The binder covered a surface of a UspA domain-containing protein from Alcaligenaceae made up of the target's C-terminal strand, the helix and loops leading into it, and part of a helix near the N-terminus. This surface offered backbone groups for strand pairing, with hydrophobic side chains beside them.

Target sequence: MKRILIPVDGSQHAVHAVRAMLQARGYDPVERVELLTVQIPLQAGKIGRGLSQADIDAYHQEEGQAALREASALLTEAGVPFGQRVETGATAETIARVAAEIDADEIFMGTRGLGSASALFMGSVATKVLHLTALPVTLVK

Starting binder sequence: MELTIDEVLEKFQKVIEKFPDEPIYILVKFPNGKRIHLLIEDAEPPKNGEPPYLPTLPVNGVPVYVQAPEDEKTAEEVVEIFR

Structure prediction before any mutation:
Amino acid sequence: MKRILIPVDGSQHAVHAVRAMLQARGYDPVERVELLTVQIPLQAGKIGRGLSQADIDAYHQEEGQAALREASALLTEAGVPFGQRVETGATAETIARVAAEIDADEIFMGTRGLGSASALFMGSVATKVLHLTALPVTLVK
Amino acid sequence: MELTIDEVLEKFQKVIEKFPDEPIYILVKFPNGKRIHLLIEDAEPPKNGEPPYLPTLPVNGVPVYVQAPEDEKTAEEVVEIFR
């Protein structure tokens, strides 16, 4: 049975990656999915005032929960066991780290959406993840 | 001549540009055991993880498998993009 990491950012590209995984699972049993959203750290530093670390953490948790909402609903409806994780940091590096932490067997991710600005460039996050992990990666379009 | 991760991604982009609405599955197996899959539209991987019947010559020593069950000509064109 497989443990699958699916990074999501709240976009329809990320939701499409979840749907693609659900369609593919019929021949490879899925033990568990980990949904991961990576928030870019809020830059409250030199210019920001009045924001505590607790305020910053709450902001990232709220944004992360919003990004997870639709993907989580799909997995719930499909009856697939899953966990949710909100992380803050550099996106591709965090994806590779979390994959190792959860002992993932593979990664499913969209070709765009996670930091991608253009449909013409295969997302820079996907490129970096492929260089950072030895795990099988499925790119979904 | 070597098929690198970056070259694989470039070729994936070309496939997506040429066949954006076709159900296409591509598997690239690197010698170090790394596997990269591309799923376009509602493509499904082969059952039991078996490589597709087509294509099959290694591209610079890296096996590339393509499945386009709706159209064999599409699968052949995808293979040519990798050659």
């Amino acid at each position: 049975m497989k443990r699958i990491l699916i990074p999501v950012d709240g976009s329809q590209h990320a939701v499409h990656a979840v749907r693609a995984m659900l369609q593919a699972r019929g021949y490879d049993p899925v033990e568990r999915v980990e949904l991961l959203t990576v928030q870019i750290p809020l830059q409250a530093g030199k210019i920001g005032r009045g924001l505590s670390q607790a305020d910053i953490d709450a902001y990232h948790q709220e944004e992360g929960q919003a990004a997870l909402r639709e993907a989580s609903a799909l997995l719930t409806e499909a009856g697939v066991p899953f966990g949710q994780r909100v992380e803050t940091g550099a996106t591709a590096e965090t994806i590779a780290r979390v994959a190792a932490e959860i002992d993932a067997d593979e990664i499913f991710m969209g070709t765009r959406g996670l930091g991608s600005a253009s449909a013409l460039f295969m997302g820079s996050v996907a490129t970096k993840v492929l260089h950072l992990t030895a795990l099988p990666v499925t790119l979904v379009k | 001549m070597e098929l690198t991760i970056d070259e694989v991604l470039e070729k994936f982009q070309k496939v997506i540009e040429k066949f954006p609405d076709e159900p296409i599955y591509i598997l690239v197996k690197f010698p170090n055991g790394k596997r990269i899959h591309l799923l376009i539209e509602d493509a499904e991987p082969p059952k039991n993880g078996e490589p597709p019947y087509l294509p099959t010559l290694p591209v610079n020593g890296v096996p590339v498998y393509v499945q386009a069950p709706e159209d064999e000509k599409t699968a052949e064109e995808v293979v040519e993009i990798f050659r």

The binder's second strand paired with the target from Val137 to Lys141. Its first helix lay across the target's Met122, Thr127, Leu130 and His131, and a loop reached the target's Ala24 and Tyr27.

All structures here were modelled, and every effect on binding was predicted from those models rather than measured. Each mutant was built on the reference, the best design up to that point, and compared with it. Substitutions always refer to the binder.

## Mutant 1: I16W/K34L/L39M

Ile16 touched the target's Lys141, and Leu39 its Thr138. Lys34 lay against target Leu130 and hydrogen-bonded to the backbone of Leu130 and Thr133. The mutant ranked far lower.

Trp16 added a contact with target Phe121 and Met39 preserved leucine's contacts, but Leu34 touched only target Ala134. Lysine's amino group can satisfy exposed carbonyls at the end of a helix, and losing those bonds was a plausible cost.

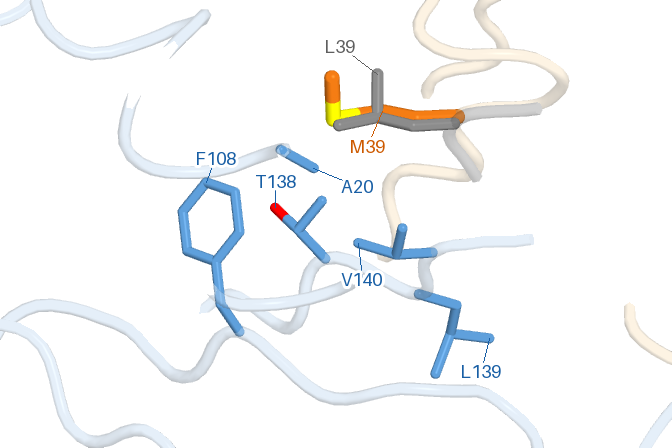
L39M near target Phe108, Thr138 and Val140, with the old side chain in gray, the new one in orange and target residues in blue. Dashes in these pictures mark polar contacts in a single prediction; the discussion ignores those that don't recur across predictions.

## Mutant 2: F12W/H37E

Phe12 rested on the target's Leu139. His37 paired through its backbone with target Val137 and Leu139 and lay against Thr138. The substitutions were predicted to be severely damaging.

No reliable binding pose emerged. The larger tryptophan may have crowded the interface, or glutamate may have placed a poorly solvated charge in the paired strand.

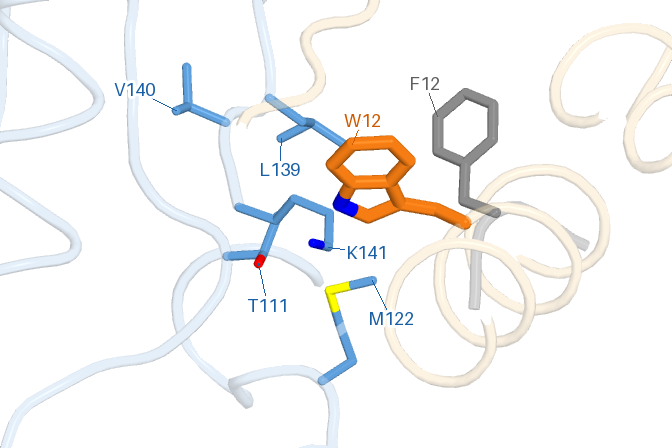
F12W with target Met122, Leu139 and Lys141.

## Mutant 3: I5N/L39D

Ile5 contacted the target's Leu130 and His131, while Leu39 touched its Thr138 and formed backbone hydrogen bonds with Leu139 and Lys141. This pair was predicted to impair binding.

The binder shifted: Asn5 only grazed target Leu130, Asp39 held no stable contact, and Pro45 left target Ala24. Short polar side chains probably could not replace the hydrophobic packing, and aspartate is also a poor strand former.

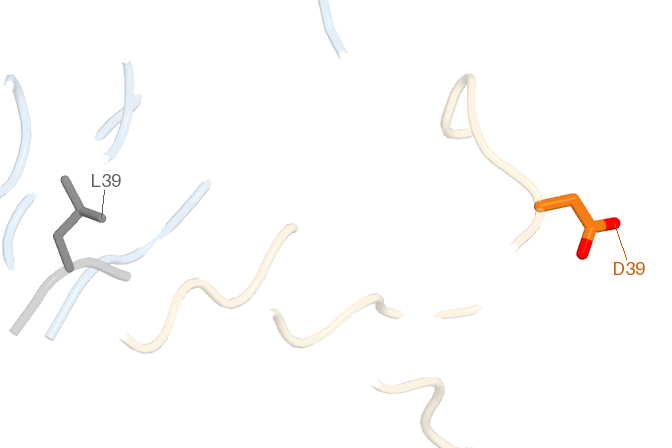
L39D with the old binder superimposed on the new pose, where no target residue is near enough to be drawn.

## Mutant 4: I36Q/E41P/N48Q

Ile36 packed against the target's Leu130, Glu41 made a backbone hydrogen bond with its Lys141, and Asn48 brushed its Tyr27. The combination ranked much worse.

The complex could not be modelled with confidence. Glutamine put a polar amide at a hydrophobic contact, and proline, which lacks a backbone NH, may have disrupted the end of the strand pairing.

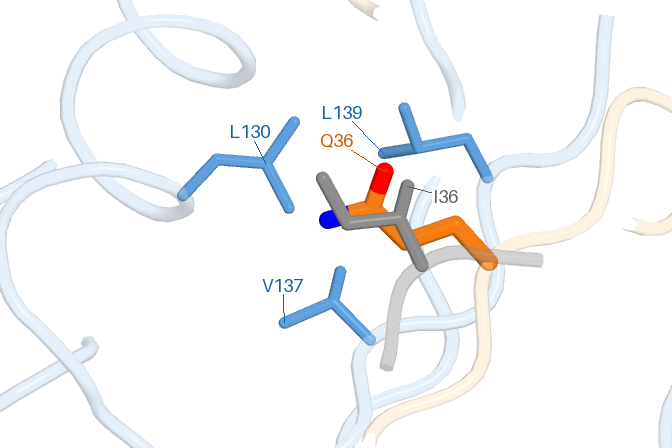
I36Q with target Leu130, Val137 and Leu139.

## Mutant 5: H37E/L38K/L39F

His37 and Leu39 paired with the target strand and touched its Thr138. Between them, Leu38 pointed the other way, onto target Leu139. Changing all three was computed to be strongly unfavorable.

The binder found no convincing placement. Burying lysine against a leucine was a likely penalty, although H37E had now appeared in two mutants without a dependable pose.

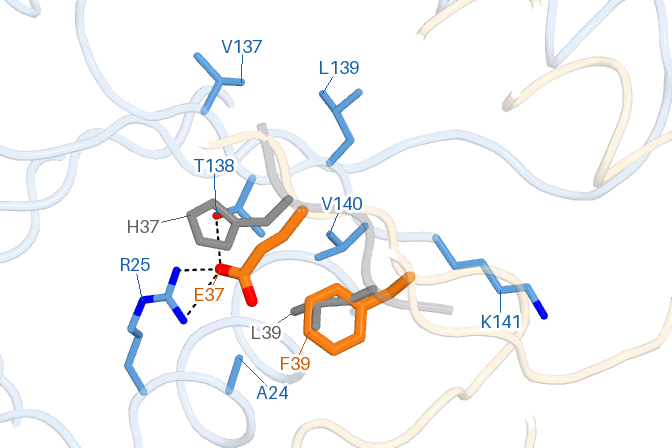
L39F and H37E with the target strand from Val137 to Lys141.

## Mutant 6: E17P/I40R/E41Q

Glu17 had no lasting target contact, Ile40 lightly touched the target's Lys141, and Glu41 bonded to that lysine's backbone. The result ranked far below the reference.

Again the pose was uncertain. Proline could have distorted the binder's first helix, while gaining arginine and losing glutamate made the surroundings of target Lys141 more positive, which may have repelled it.

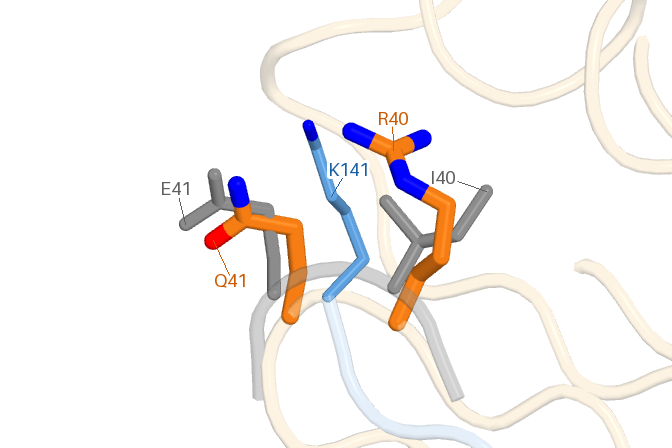
E41Q and I40R beside target Lys141.

## Mutant 7: D42G/E44V/V64I

Asp42 skimmed the target's Gln23, and Glu44 its Gln23 and Tyr27. Val64, on the binder's fourth strand, had no persistent contact. These substitutions were predicted to improve binding, and the mutant became the reference.

Val44 now packed against target Tyr27, whereas Gly42 stayed marginal and Ile64 made no steady contact. A nonpolar side chain suits an aromatic ring, offering the most visible explanation, but loop flexibility or the binder's internal packing could also have contributed.

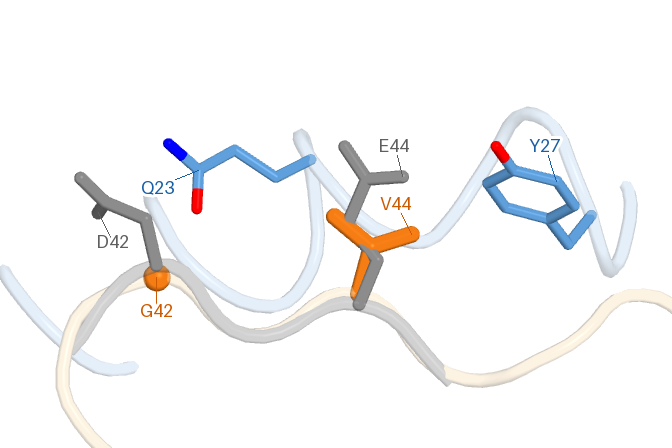
E44V and D42G with target Gln23 and Tyr27.

## Mutant 8: D6E/L39F/K47R

Asp6 hydrogen-bonded to the target's His131, Leu39 lay on its Thr138, and Lys47 on its Tyr27. The mutant ranked lower.

Glu6 kept the hydrogen bond and added packing with target Thr127 and His131, and Arg47 stayed on the tyrosine. Phe39 retained strand pairing but traded target Thr138 for Ala20. The bulky ring may have fitted poorly, though the contacts did not clearly explain the decline.

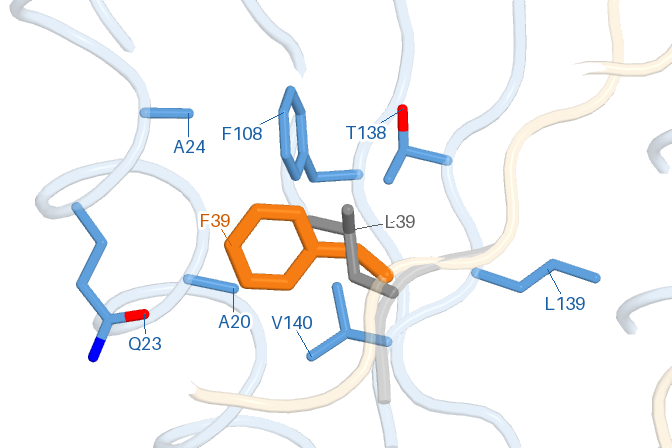
L39F with target Ala20, Ala24, Phe108 and Thr138.

## Mutant 9: L9T/R35K

Leu9 touched the target's Met122, Thr127 and Leu130, and Arg35 paired through its backbone with target Val137. The changes were predicted to be tolerated, with about the same ranking, and the reference was retained.

Lys35 preserved both the pairing and the positive charge. Thr9 reached only target Met122, suggesting that some of leucine's packing was dispensable in this combination.

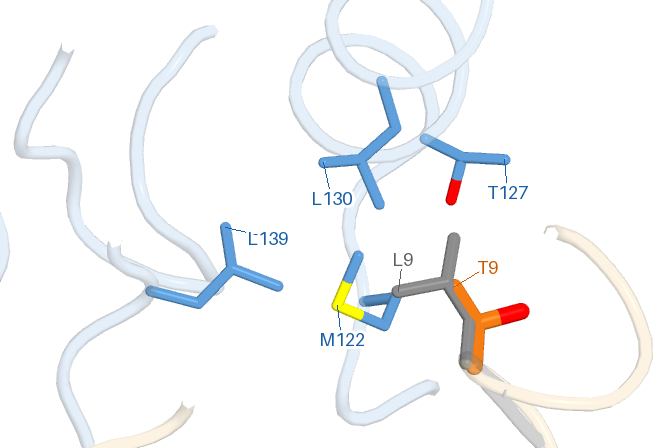
L9T with target Met122, Thr127 and Leu130.

## Mutant 10: I5L/F12E/R35H

Ile5 sat against the target's Leu130 and His131, Phe12 against its Leu139, and Arg35 alongside its Val137. A large impairment of binding was predicted.

Leu5 and His35 maintained the earlier contacts, but Glu12 hardly reached target Leu139, and Ile40 lost its packing on target Lys141. Replacing an aromatic ring with a carboxylate at a hydrophobic site was the likeliest cause.

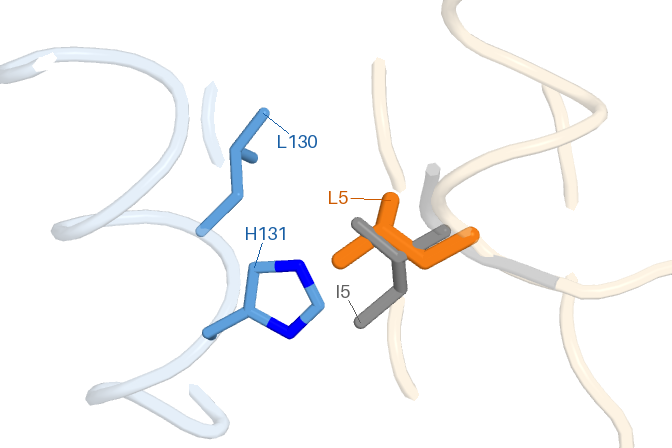
I5L with target Leu130 and His131.

## Mutant 11: D6E/E22K

Asp6 formed a hydrogen bond with the target's His131, while Glu22, in a loop, had no regular target contact. The pair was predicted to be advantageous and joined the substitutions of mutant 7 in the new reference.

As in mutant 8, the longer Glu6 kept the bond while packing against target Thr127 and His131. Leu9 also gained target Phe121. The extra methylene may have helped, with the other substitutions outweighing it in mutant 8, but Lys22 could have acted through charge despite making no stable contact.

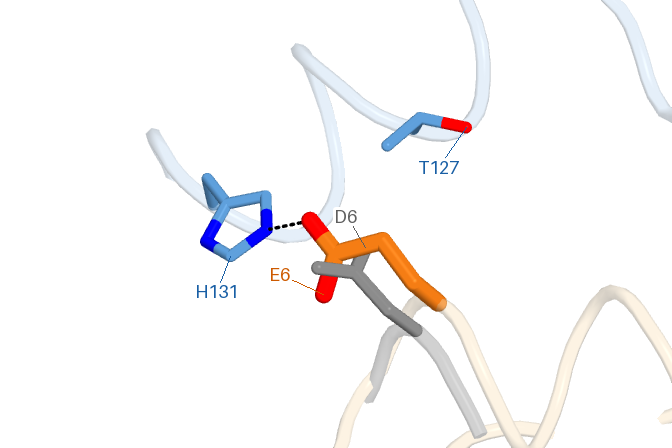
D6E with target Thr127 and His131.

## Mutant 12: I5V/L38F

Ile5 contacted the target's Leu130 and His131, and Leu38 its Leu139. This mutant ranked worse than the reference.

Val5 kept both partners and Phe38 added target Met122. However, Phe12 lost target Leu139, Leu9 lost target Phe121, and Asn48 lost a backbone hydrogen bond to target Asp28. The larger ring at 38 may have displaced its neighbors, or valine may have filled its site less well.

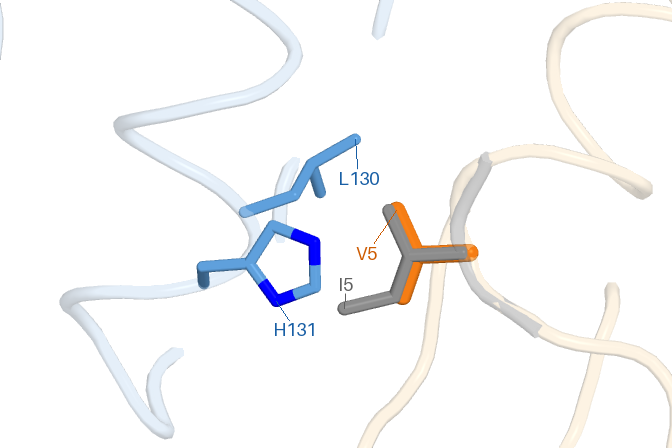
I5V with target Leu130 and His131.

## Mutant 13: F12V/L39F/K47Y

Phe12 lay on the target's Leu139 and Leu39 on its Thr138, while Lys47 now only brushed its Tyr27 and Asp28. The set was computed to be unfavorable.

Phe39 spread across target Ala24, Phe108, Thr138 and Val140, and Tyr47 remained peripheral. Val12 touched target Phe121 instead of Leu139, and both Glu6 and Leu9 lost target Thr127. Shrinking residue 12 may have unsettled the helix more than the added packing at 39 could offset.

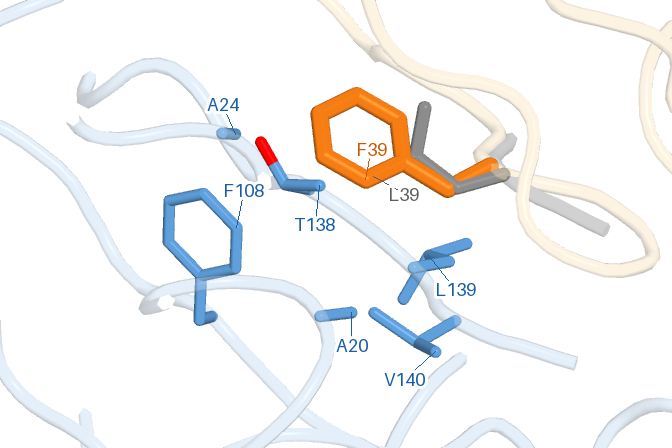
L39F with target Ala24, Phe108, Thr138 and Val140.

## Mutant 14: E10Q/V44A

Glu10 made no consistent contact, and Val44 packed against the target's Tyr27. Together, the substitutions were predicted to impair binding.

Gln10 had no steady partner either. Ala44 still touched the tyrosine, but Asn48 lost its bond to target Asp28 and Leu9 left target Phe121. Alanine probably covered less of the ring, although an effect of the lost charge at 10 could not be excluded.

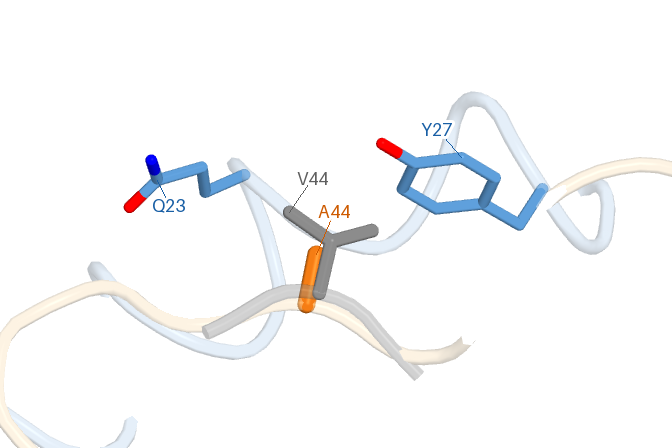
V44A with target Gln23 and Tyr27.

## Mutant 15: H37L/L39M

His37 and Leu39 both paired with the target strand and packed against its Thr138. Their replacement ranked lower.

Leu37 and Met39 reproduced these contacts, leaving no clear local explanation. Elsewhere, Leu9 and Gln13 lost target Phe121 and Asn48 lost target Asp28, hinting at a subtle change in how the binder sat.

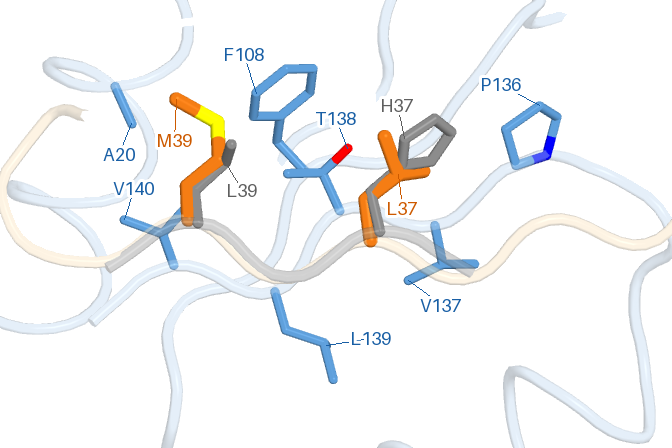
H37L and L39M with target Pro136, Thr138 and Val140.

## Mutant 16: E6W/V44Y

Glu6 touched the target's Thr127 and hydrogen-bonded to its His131, and Val44 rested on its Tyr27. Introducing the two aromatic residues was predicted to be highly damaging.

Tyr44 contacted target Gln23 as well as Tyr27, but Trp6 kept only target Thr127, and Leu9 lost target Phe121. Losing the histidine bond, which both aspartate and glutamate had supplied, was a probable cause, and tyrosine's bulk may have added to it.

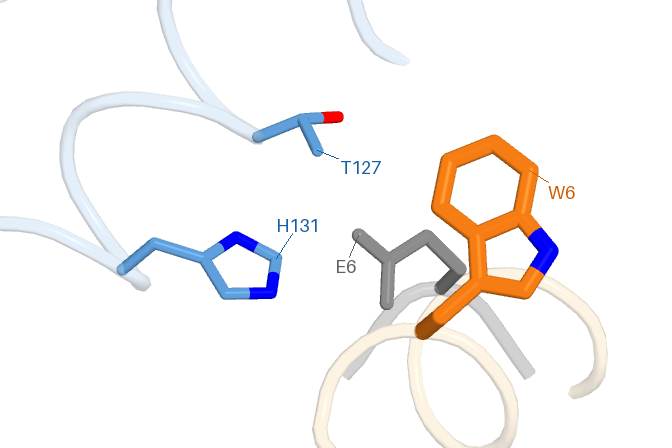
E6W with target Thr127 and His131.

## What the predictions favored

The best design was mutant 11, carrying D6E/E22K/D42G/E44V/V64I. It ranked far higher than the start and had a confidently modelled interface.

Final binder sequence: MELTIEEVLEKFQKVIEKFPDKPIYILVKFPNGKRIHLLIEGAVPPKNGEPPYLPTLPVNGVPIYVQAPEDEKTAEEVVEIFR

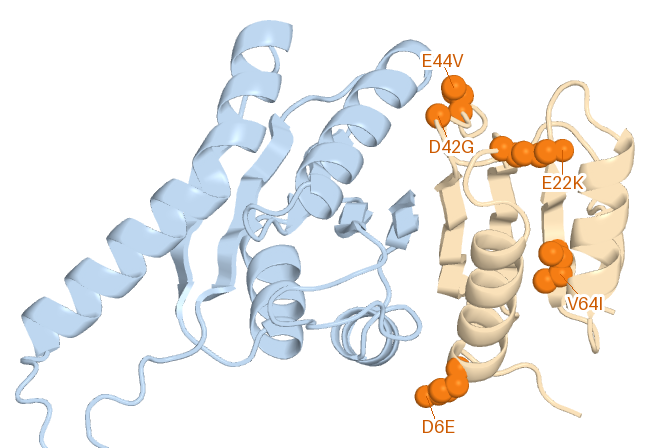
The final complex, with the target in pale blue, the binder in pale orange and the side chains changed from the start as orange spheres.

Every mutant combined substitutions, so preferences at single positions remained inferences. The predictions favored backbone pairing from binder residues 35, 37, 39 and 41 to the target's Val137, Leu139 and Lys141, with histidine kept at 37 and leucine at 39. Beside that strand, they favored hydrophobic side chains: Ile5 and Ile36 on target Leu130, and Phe12 and Leu38 on target Leu139. Position 9 appeared more forgiving.

At the edges, the preferred design used Lys34 to bond to the backbone of target Leu130 and Thr133, an acidic residue at 6 for target His131, and a compact hydrophobic valine at 44 for target Tyr27. The predictions argued against polar or charged residues at the hydrophobic contacts, proline in the first helix or at the end of the paired strand, and larger aromatic rings at 6, 12, 38, 39 or 44, even where they reached more of the target.